Target, the tRNA methyltransferase TrmO from Actinomycetes (possibly a single domain): MFEPTRAEARLDDASDDRSRAEAYQVRPIGWVESTLVDPADAPNQGEQGAPGAWLVINPEVREGIRDLQVGSDILVLTWLHHARRDELATQPGDDPTGPERGVFSTRSPARPNPVGLHRATVVAIEDGRLRVQPLEAINETPLVDIKPVITANER

Starting binder, an 87-residue minibinder: SRRARLAELEALRREYLAEGARRGYEPEHVDELVDAAVRTAEEGGDAVYEALERIVQQLPGSIDRAEFYRFVHEMDQRVEAIFAKYR

Here is the predicted structure of the unmutated complex.
């Protein structure tokens, strides 16, 4: 008649570091071609002020874009490979005099995993590349994924 | 021949002006986009997409942007095809 005690449950906490030990690889599906070349020149966030850009798709995953259509809104996920990764709080760009916020309540590029999230419209489709606008990512930014916007309010 | 290419481009311009008028697009915008597509086909570069970016910002809210993008993309592809035909 043995029941696990509360002490044994507490000891399990000390041995479980699965989430801290694991890393998962992400392989880029392509890259950004843009006239923006310097991180300092990139607009902060948003649809205003950023130029259009090409998303160049690696040949091995090109079939994945086969059903994309001109005029569709998409979410572009990038790896912001120049961003700092050691920040957990920041001031949002649209309220520079306000309190700092935790990074996961912002879209700051400086975050533990600097995934960029960009809403853009597909305006041209060529063999192996998509023209999208706007896109505030600099030239050569790795492209991680593309997702559809399901409704006008979703991102 | 260059004359045949020019004739096809002018027929294409008339076609897209007429269809644009039916859709409520300004003829000046359609002309500018055709000119930019021709420049892009002749010289390379992004002239047609730069013109598209400016023009879309000027469109009335009543114009469906997705349909406008498809209109311009189709036009641009046909301009490219005409240039390829007479290379």
């Amino acid at each position: 008649m043995f029941e696990p005690t509360r002490a044994e449950a507490r000891l399990d906490d000390a041995s479980d570091d699965r989430s801290r030990a694991e890393a998962y690889q992400v392989r880029p599906i392509g890259w950004v071609e843009s006239t923006l070349v310097d991180p300092a020149d990139a607009p902060n966030q948003g649809e205003q002020g950023a130029p259009g850009a090409w998303l160049v798709i690696n040949p091995e995953v090109r079939e994945g874009i086969r059903d994309l259509q001109v005029g569709s809104d998409i979410l572009v996920l990038t790896w912001l490979h120049h961003a700092r990764r050691d920040e957990l709080a920041t001031q949002p760009g649209d309220d520079p005099t306000g309190p700092e916020r935790g990074v996961f309540s912002t879209r700051s590029p400086a975050r533990p995993n600097p995934v960029g999230l960009h809403r853009a419209t597909v305006v041209a489709i060529e063999d192996g590349r998509l023209r999208v606008q706007p896109l505030e990512a600099i030239n050569e930014t790795p492209l991680v994924d593309i997702k559809p916007v399901i409704t006008a309010n979703e991102r | 021949s260059r004359r045949a290419r020019l004739a096809e481009l002018e027929a294409l311009r008339r076609e897209y002006l007429a269809e644009g008028a039916r859709r409520g697009y300004e003829p000046e915008h359609v002309d500018e986009l055709v000119d930019a597509a021709v420049r892009t086909a002749e010289e390379g570069g992004d002239a047609v997409y730069e013109a598209l970016e400016r023009i879309v910002q000027q469109l009335p809210g009543s114009i469906d942007r997705a349909e406008f993008y498809r209109f311009v993309h189709e036009m641009d592809q046909r301009v490219e095809a005409i240039f390829a035909k007479y290379r």

The site on the target combines strand residues (Trp54, Gly71, Thr121, Val123, Ala124, Ile125, Glu126, Arg131, Gln133) with loop residues (Ala50, Pro51, Gly52, Val70, Pro134). The binder faces it with helices 3 and 4 and a loop. All structures and outcomes here are computed predictions, untested by experiment. Edits always refer to the binder, and the starting design is our first lead.

## Y69W/R70Q/H73M

On helix 4, Tyr69 lies against target Gly71, Thr121 and Val123 and hydrogen-bonds to Gln133. Arg70 touches target Val70 and bonds to its backbone, while His73 meets target Val70, Ala124 and Ile125. Suppose we swap in Y69W/R70Q/H73M: is that an upgrade?

No, it is a large predicted downgrade, with no reliable bound arrangement. Tryptophan may be too bulky at 69, but with three contacts altered together we cannot single it out.

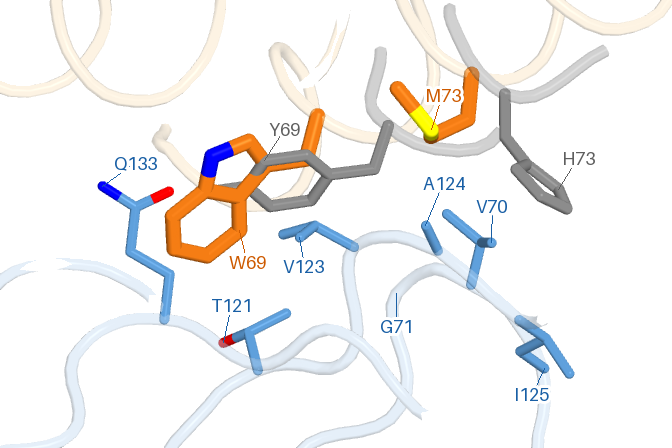
Y69W and H73M near target Val70, Gly71, Val123 and Gln133, with old side chains gray, new ones orange and target residues blue. The close-ups each come from a single predicted structure, whose polar contacts are dashed; some don't hold up in repeat predictions, and the text doesn't count them.

## Y49F/A66L/H73Y

Tyr49, on helix 3, rests against target Trp54, Ala124 and Arg131. On helix 4, Ala66 sits on target Gly71, and His73 beside Val70, Ala124 and Ile125. Does Y49F/A66L/H73Y retain, exceed or fall short of the current lead's binding?

It is predicted to fall short. Phe49 and Leu66 keep the old partners, Tyr73 trades packing on target Ile125 for a hydrogen bond to its backbone, and binder Arg70 gains a bond to target Gln69. These contacts do not explain the decline, though leucine may crowd a spot that fits alanine.

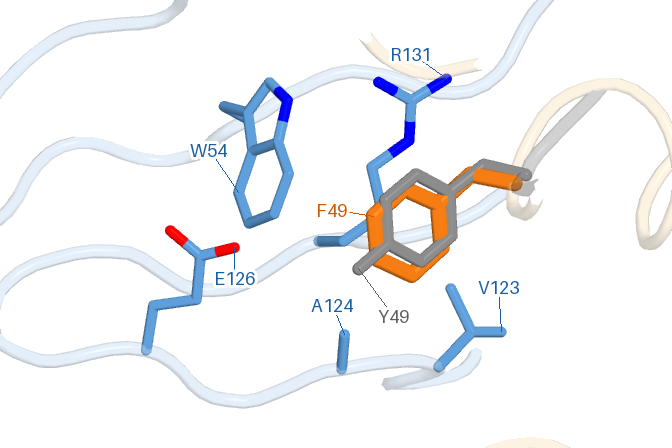
Y49F beside target Trp54, Ala124 and Arg131.

## Y49I/A66G

Again we take Tyr49, against target Trp54, Ala124 and Arg131, and Ala66, against target Gly71. Would ordering Y49I/A66G give us a better binder?

No, we expect a far worse one, and its placement is uncertain. Isoleucine lacks a flat ring to lay against tryptophan and arginine, while glycine removes a methyl group and tends to loosen helices. Either could be responsible.

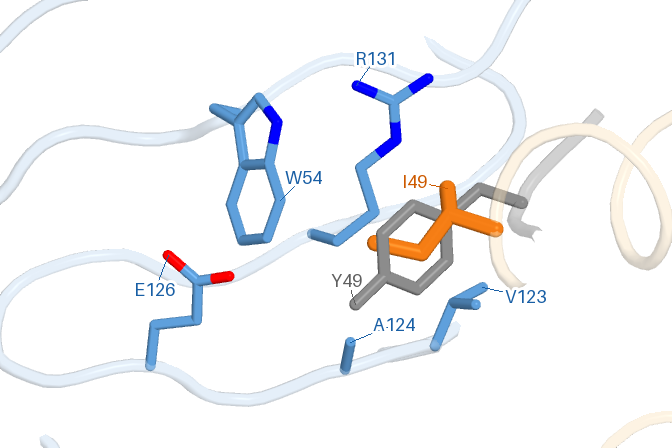
Y49I beside target Trp54, Ala124 and Arg131.

## D46M/A66Q

Asp46, in a binder loop, forms a salt bridge with target Arg131, and Ala66 touches target Gly71. Does D46M/A66Q make the binder stickier?

No, it is modelled as much less sticky, without a convincing docked position. Methionine cannot pair with a positive charge, and glutamine may need more room than position 66 offers.

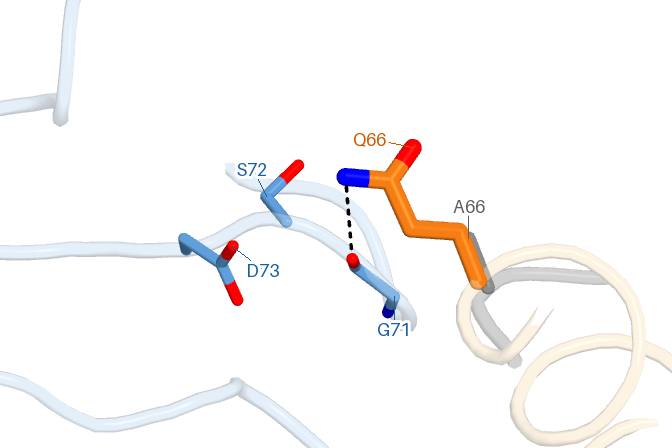
A66Q near target Gly71, Ser72 and Asp73.

## E53R/H73M

Glu53, on helix 3, pairs with target Arg131 and hydrogen-bonds to the backbone of target Gly52. His73 contacts target Val70, Ala124 and Ile125. Would swapping in E53R/H73M be an upgrade?

No, the prediction is a severe downgrade, with no dependable complex. Arginine at 53 would probably repel target Arg131, although losing the ring at 73 may also matter.

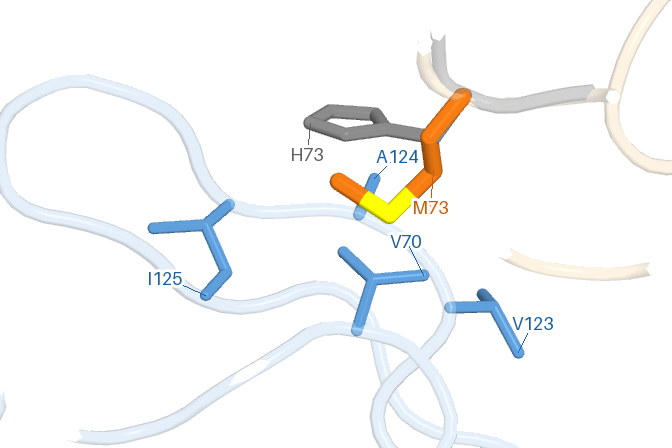
H73M, overlaid on the lead's pose, near target Val70, Ala124 and Ile125.

## A66L/Y69N/H73L

Ala66, Tyr69 and His73 line one face of helix 4, together covering target Val70, Gly71, Thr121, Val123, Ala124 and Ile125. Does A66L/Y69N/H73L match, beat or trail the current lead?

It trails far behind in predicted binding and finds no settled position. Two rings disappear while the small residue grows, which plausibly spoils the fit of the whole face.

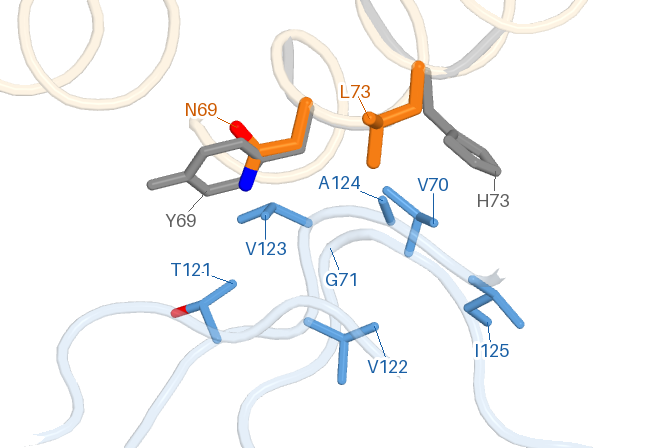
H73L and Y69N, overlaid on the lead's pose, near target Val70, Gly71, Val123 and Ile125.

## L52V/H73D

Leu52, on helix 3, leans on target Val123, and His73 on target Val70, Ala124 and Ile125. Would L52V/H73D be a better binder to order?

No, it is computed to be much worse. Val52 loses target Val123 and only grazes Gln133, while Asp73 keeps just target Val70. A short, charged side chain is probably a poor cover for this nonpolar patch, though both edits give up contact.

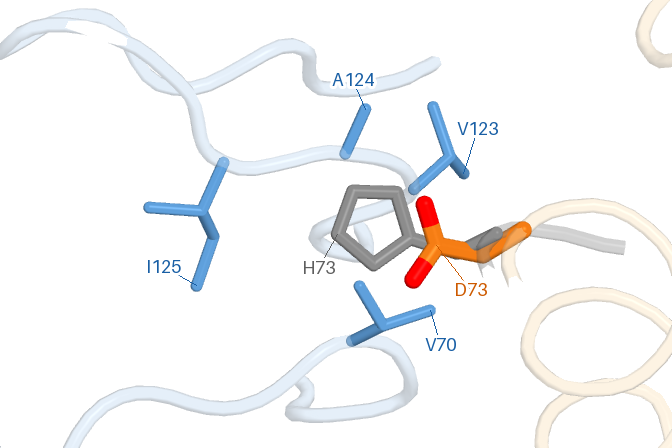
H73D near target Val70, Ala124 and Ile125.

## H73Y/E80K

His73 touches target Val70, Ala124 and Ile125. Glu80, further along helix 4, has no lasting partner on the target. Does H73Y/E80K make the binder stickier?

Yes, it is predicted to be stickier, and both edits enter the current lead. Tyr73 lies against target Val70 and Ala124 and hydrogen-bonds to the Ile125 backbone, as a longer ring with a hydroxyl tip can. Lys80 only brushes target Glu126, but replaces a like charge with an opposite one. Both plausibly help, though H73Y also appeared in a losing variant with Y49F/A66L.

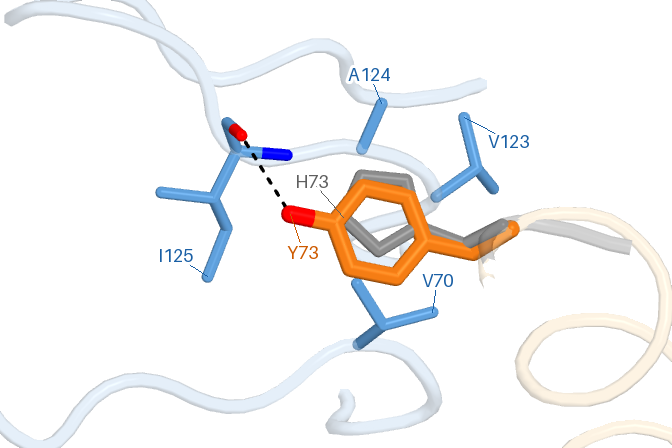
H73Y near target Val70, Ala124 and Ile125.

## D46Q/Y69S/Y73F

In the current lead, Asp46 pairs with target Arg131 and also hydrogen-bonds to Trp54. Tyr69 covers target Gly71, Thr121 and Val123 and bonds to Gln133, while Tyr73 reaches the target's Ile125 backbone. Suppose we try D46Q/Y69S/Y73F: an upgrade?

No, a steep predicted downgrade, with no trustworthy placement. The variant gives up a charge, a ring and a hydroxyl at once, and we cannot separate their costs.

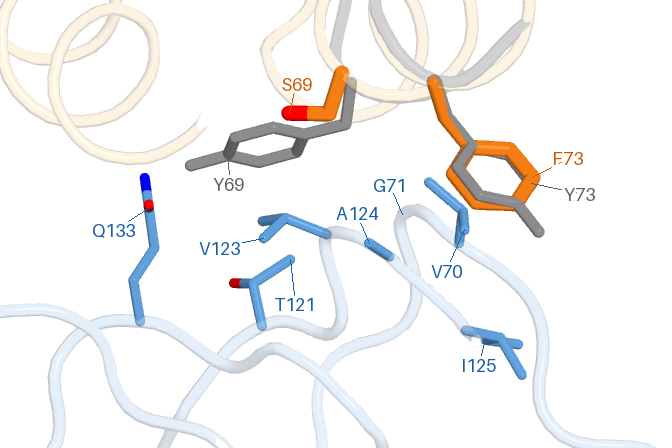
Y69S and Y73F, overlaid on the lead's pose, near target Val70, Val123, Ile125 and Gln133.

## L17I/E50D/L52Q

Binder Leu17 (helix 1) and Glu50 (helix 3) make no persistent target contact, while Leu52 meets target Val123. Does L17I/E50D/L52Q retain, exceed or fall short of the lead's binding?

It is expected to retain it, so the lead stays. Ile17 and Asp50 remain unengaged, Gln52 skims target Val123 and Gln133, and binder Asp46 loses its bond to target Trp54. Close hydrophobic packing at 52 appears dispensable.

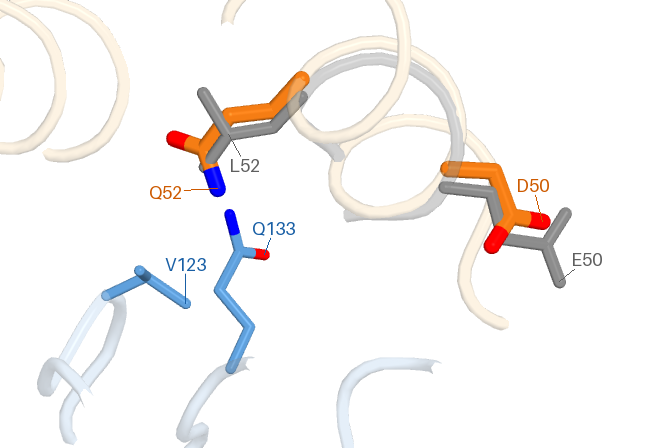
L52Q and E50D, with target Val123 and Gln133.

## Y49F/L52Q

Tyr49 contacts target Trp54, Ala124 and Arg131, and Leu52 contacts target Val123. Would ordering Y49F/L52Q get us a better binder?

No, an equivalent one by prediction, and neither edit is kept. Phe49 holds the same partners, suggesting that the ring matters more than the hydroxyl. Gln52 again makes only light contact, and binder Tyr69 slips off target Gly71.

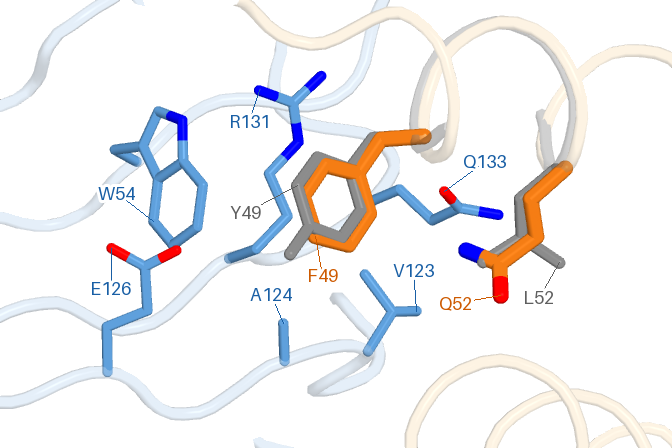
Y49F and L52Q near target Trp54, Val123, Arg131 and Gln133.

## V56M/A66M

Val56, on helix 3, just grazes target Gln133, and Ala66 sits on target Gly71. Does V56M/A66M make the binder stickier?

No, it is modelled as less sticky. Both methionines keep the old partners and binder Arg70 gains a hydrogen bond to target Gln69, but Asp46 loses its bond to target Trp54 and Tyr69 its bond to target Gln133. Added bulk may nudge the binder out of position.

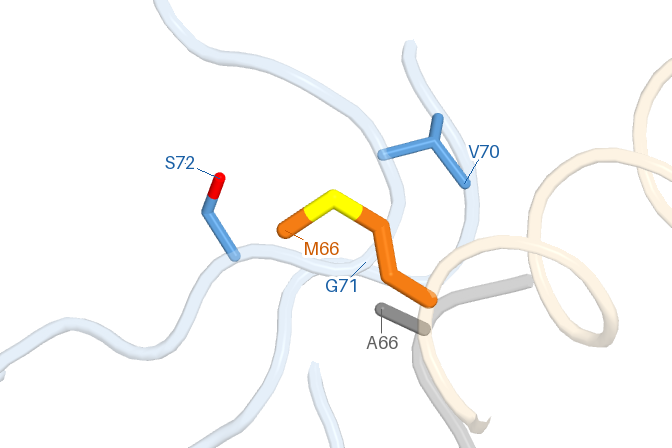
A66M near target Val70, Gly71 and Ser72.

## L52M/A66L

Leu52 rests on target Val123 and Ala66 on target Gly71. Would swapping in L52M/A66L be an upgrade?

No, a predicted downgrade. Met52 still meets target Val123, and Asp46 gains packing on target Trp54, but Leu66 hardly reaches target Gly71 and Thr121. Binder Tyr69 and Arg70 lose their packing on target Gly71 and Val70, respectively. A glycine lets a helix approach closely, and leucine may prop helix 4 away.

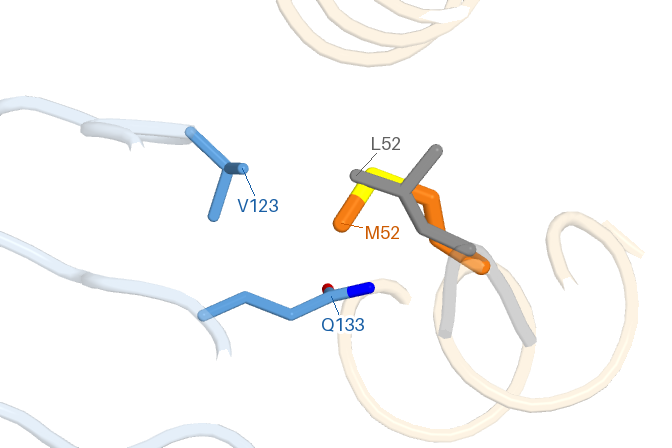
L52M near target Val123 and Gln133.

## Y49H/E53S/Y69E

Tyr49 lies on target Trp54, Ala124 and Arg131, and Tyr69 on target Gly71, Thr121 and Val123. Glu53 pairs with target Arg131, bonds to the Gly52 backbone and touches Pro51 and Gln133. Does Y49H/E53S/Y69E match, beat or trail the current lead?

Its predicted binding trails badly, and no clear complex emerges. Both tyrosines become smaller and more polar, and serine likely cannot reach the target loop, so several contacts may fail together.

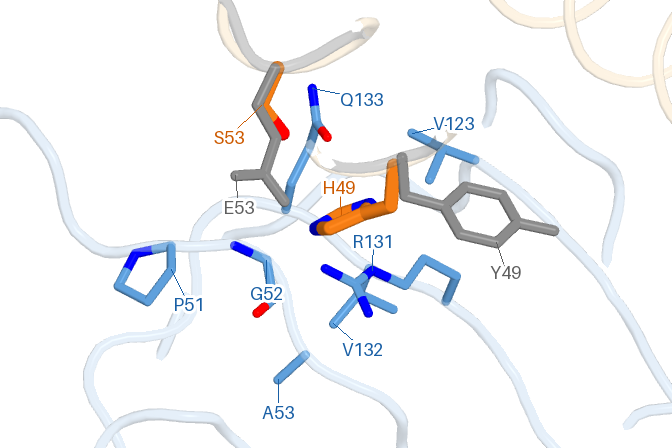
Y49H and E53S, overlaid on the lead's pose, near target Pro51, Gly52, Arg131 and Gln133.

## D46N/E53W/Y69R

Asp46 and Glu53 both form salt bridges with target Arg131, while Tyr69 covers target Gly71, Thr121 and Val123. Would ordering D46N/E53W/Y69R give us a better binder?

No, we expect a far worse one, with no credible bound position. Target Arg131 loses both acidic partners and a positive charge faces a largely nonpolar patch, either of which could be costly.

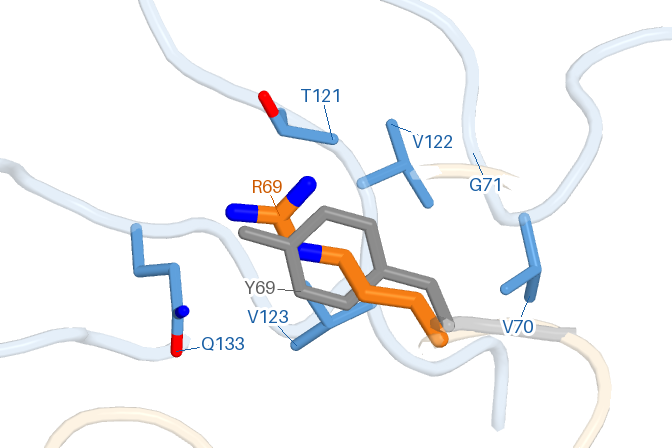
Y69R, overlaid on the lead's pose, near target Gly71, Thr121, Val123 and Gln133.

## D31A/Y49F/E53Q

Asp31, on helix 2, has no regular target contact. Tyr49 meets target Trp54, Ala124 and Arg131, and Glu53 engages target Pro51, Gly52, Arg131 and Gln133. Does D31A/Y49F/E53Q make the binder stickier?

Yes, it is predicted to be stickier, and all three edits join the current lead. Ala31 stays unengaged, and Phe49 adds target Val123. Gln53 gives up the salt bridge and the bond to target Gly52, bonding instead to the target's Ala50 backbone while still touching Pro51 and Gln133. Binder Lys80 now forms a salt bridge with target Glu126, though the hydrogen bonds from Asp46 to target Trp54 and from Tyr69 to target Gln133 go.

Glutamine keeps glutamate's reach and can donate a hydrogen bond, which may suit this loop. Still, no edit is tested alone, so none can claim the gain.

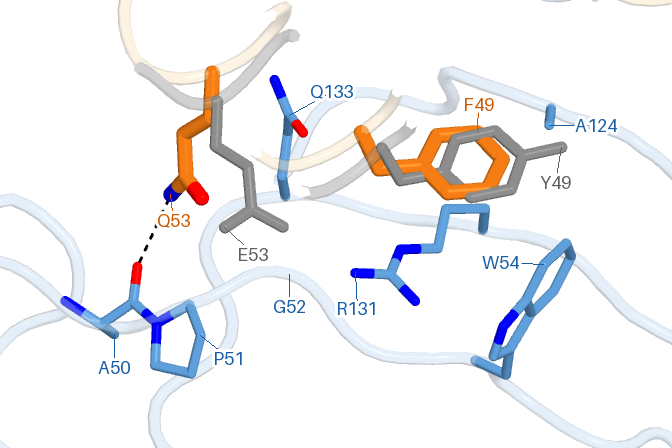
Y49F and E53Q near target Ala50, Pro51, Trp54 and Arg131.

## Y16F/E50D

Neither binder Tyr16, on helix 1, nor Glu50, on helix 3, holds a steady contact with the target. Suppose we swap in Y16F/E50D: is that an upgrade?

No, the prediction is more of a wash, and the lead stays. Neither new residue engages the target, as one might expect of mild edits outside the interface, although Gln53 gains a bond to the target's Gly52 backbone.

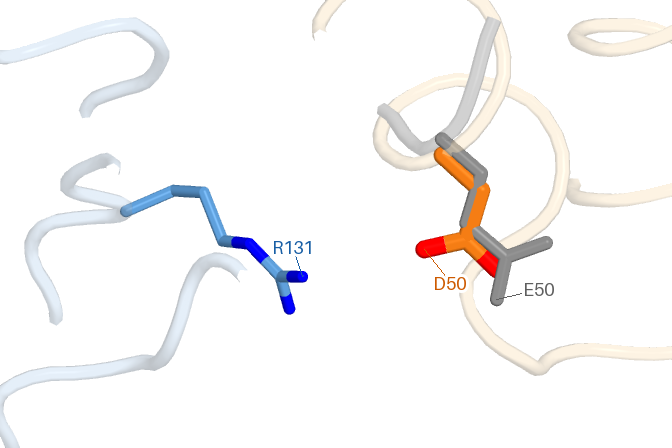
E50D, with target Arg131.

## What the target wants

The best design carries D31A/Y49F/E53Q/H73Y/E80K. It is predicted to bind better than the start, with a confidently modelled interface.

Its sequence: SRRARLAELEALRREYLAEGARRGYEPEHVAELVDAAVRTAEEGGDAVFEALQRIVQQLPGSIDRAEFYRFVYEMDQRVKAIFAKYR

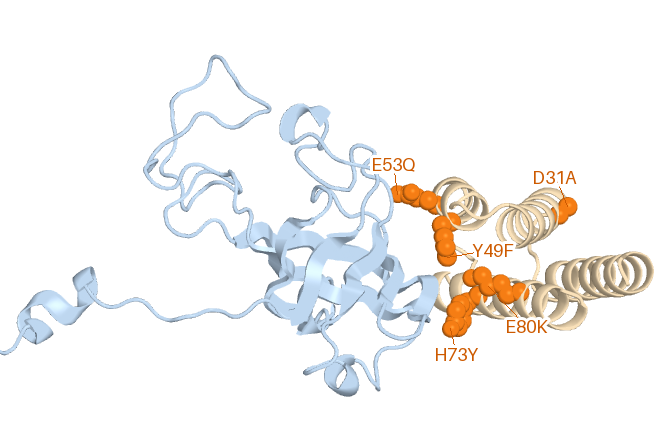
The final complex, with the target pale blue, the binder pale orange and side chains that differ from the start as orange spheres.

The predictions favor three aromatic rings on the binder: phenylalanine or tyrosine at 49 against target Trp54, Ala124 and Arg131; tyrosine at 69 over target Gly71, Thr121 and Val123; and tyrosine at 73, reaching the target's Ile125 backbone. They also favor a small alanine at 66, facing target Gly71.

Around this core, the preferred binder places Asp46 opposite target Arg131, Lys80 opposite target Glu126, Gln53 against the target's Ala50–Pro51 loop and Arg70 at the target's Val70 backbone. Position 52 accepts leucine or glutamine.

The predictions argue against replacing Tyr69, Ala66 or Asp46, putting a positive charge at 53, or losing the ring at 49 or 73. Every variant that does so fares worse, but each carries other edits too, so these cautions are inferences from combinations.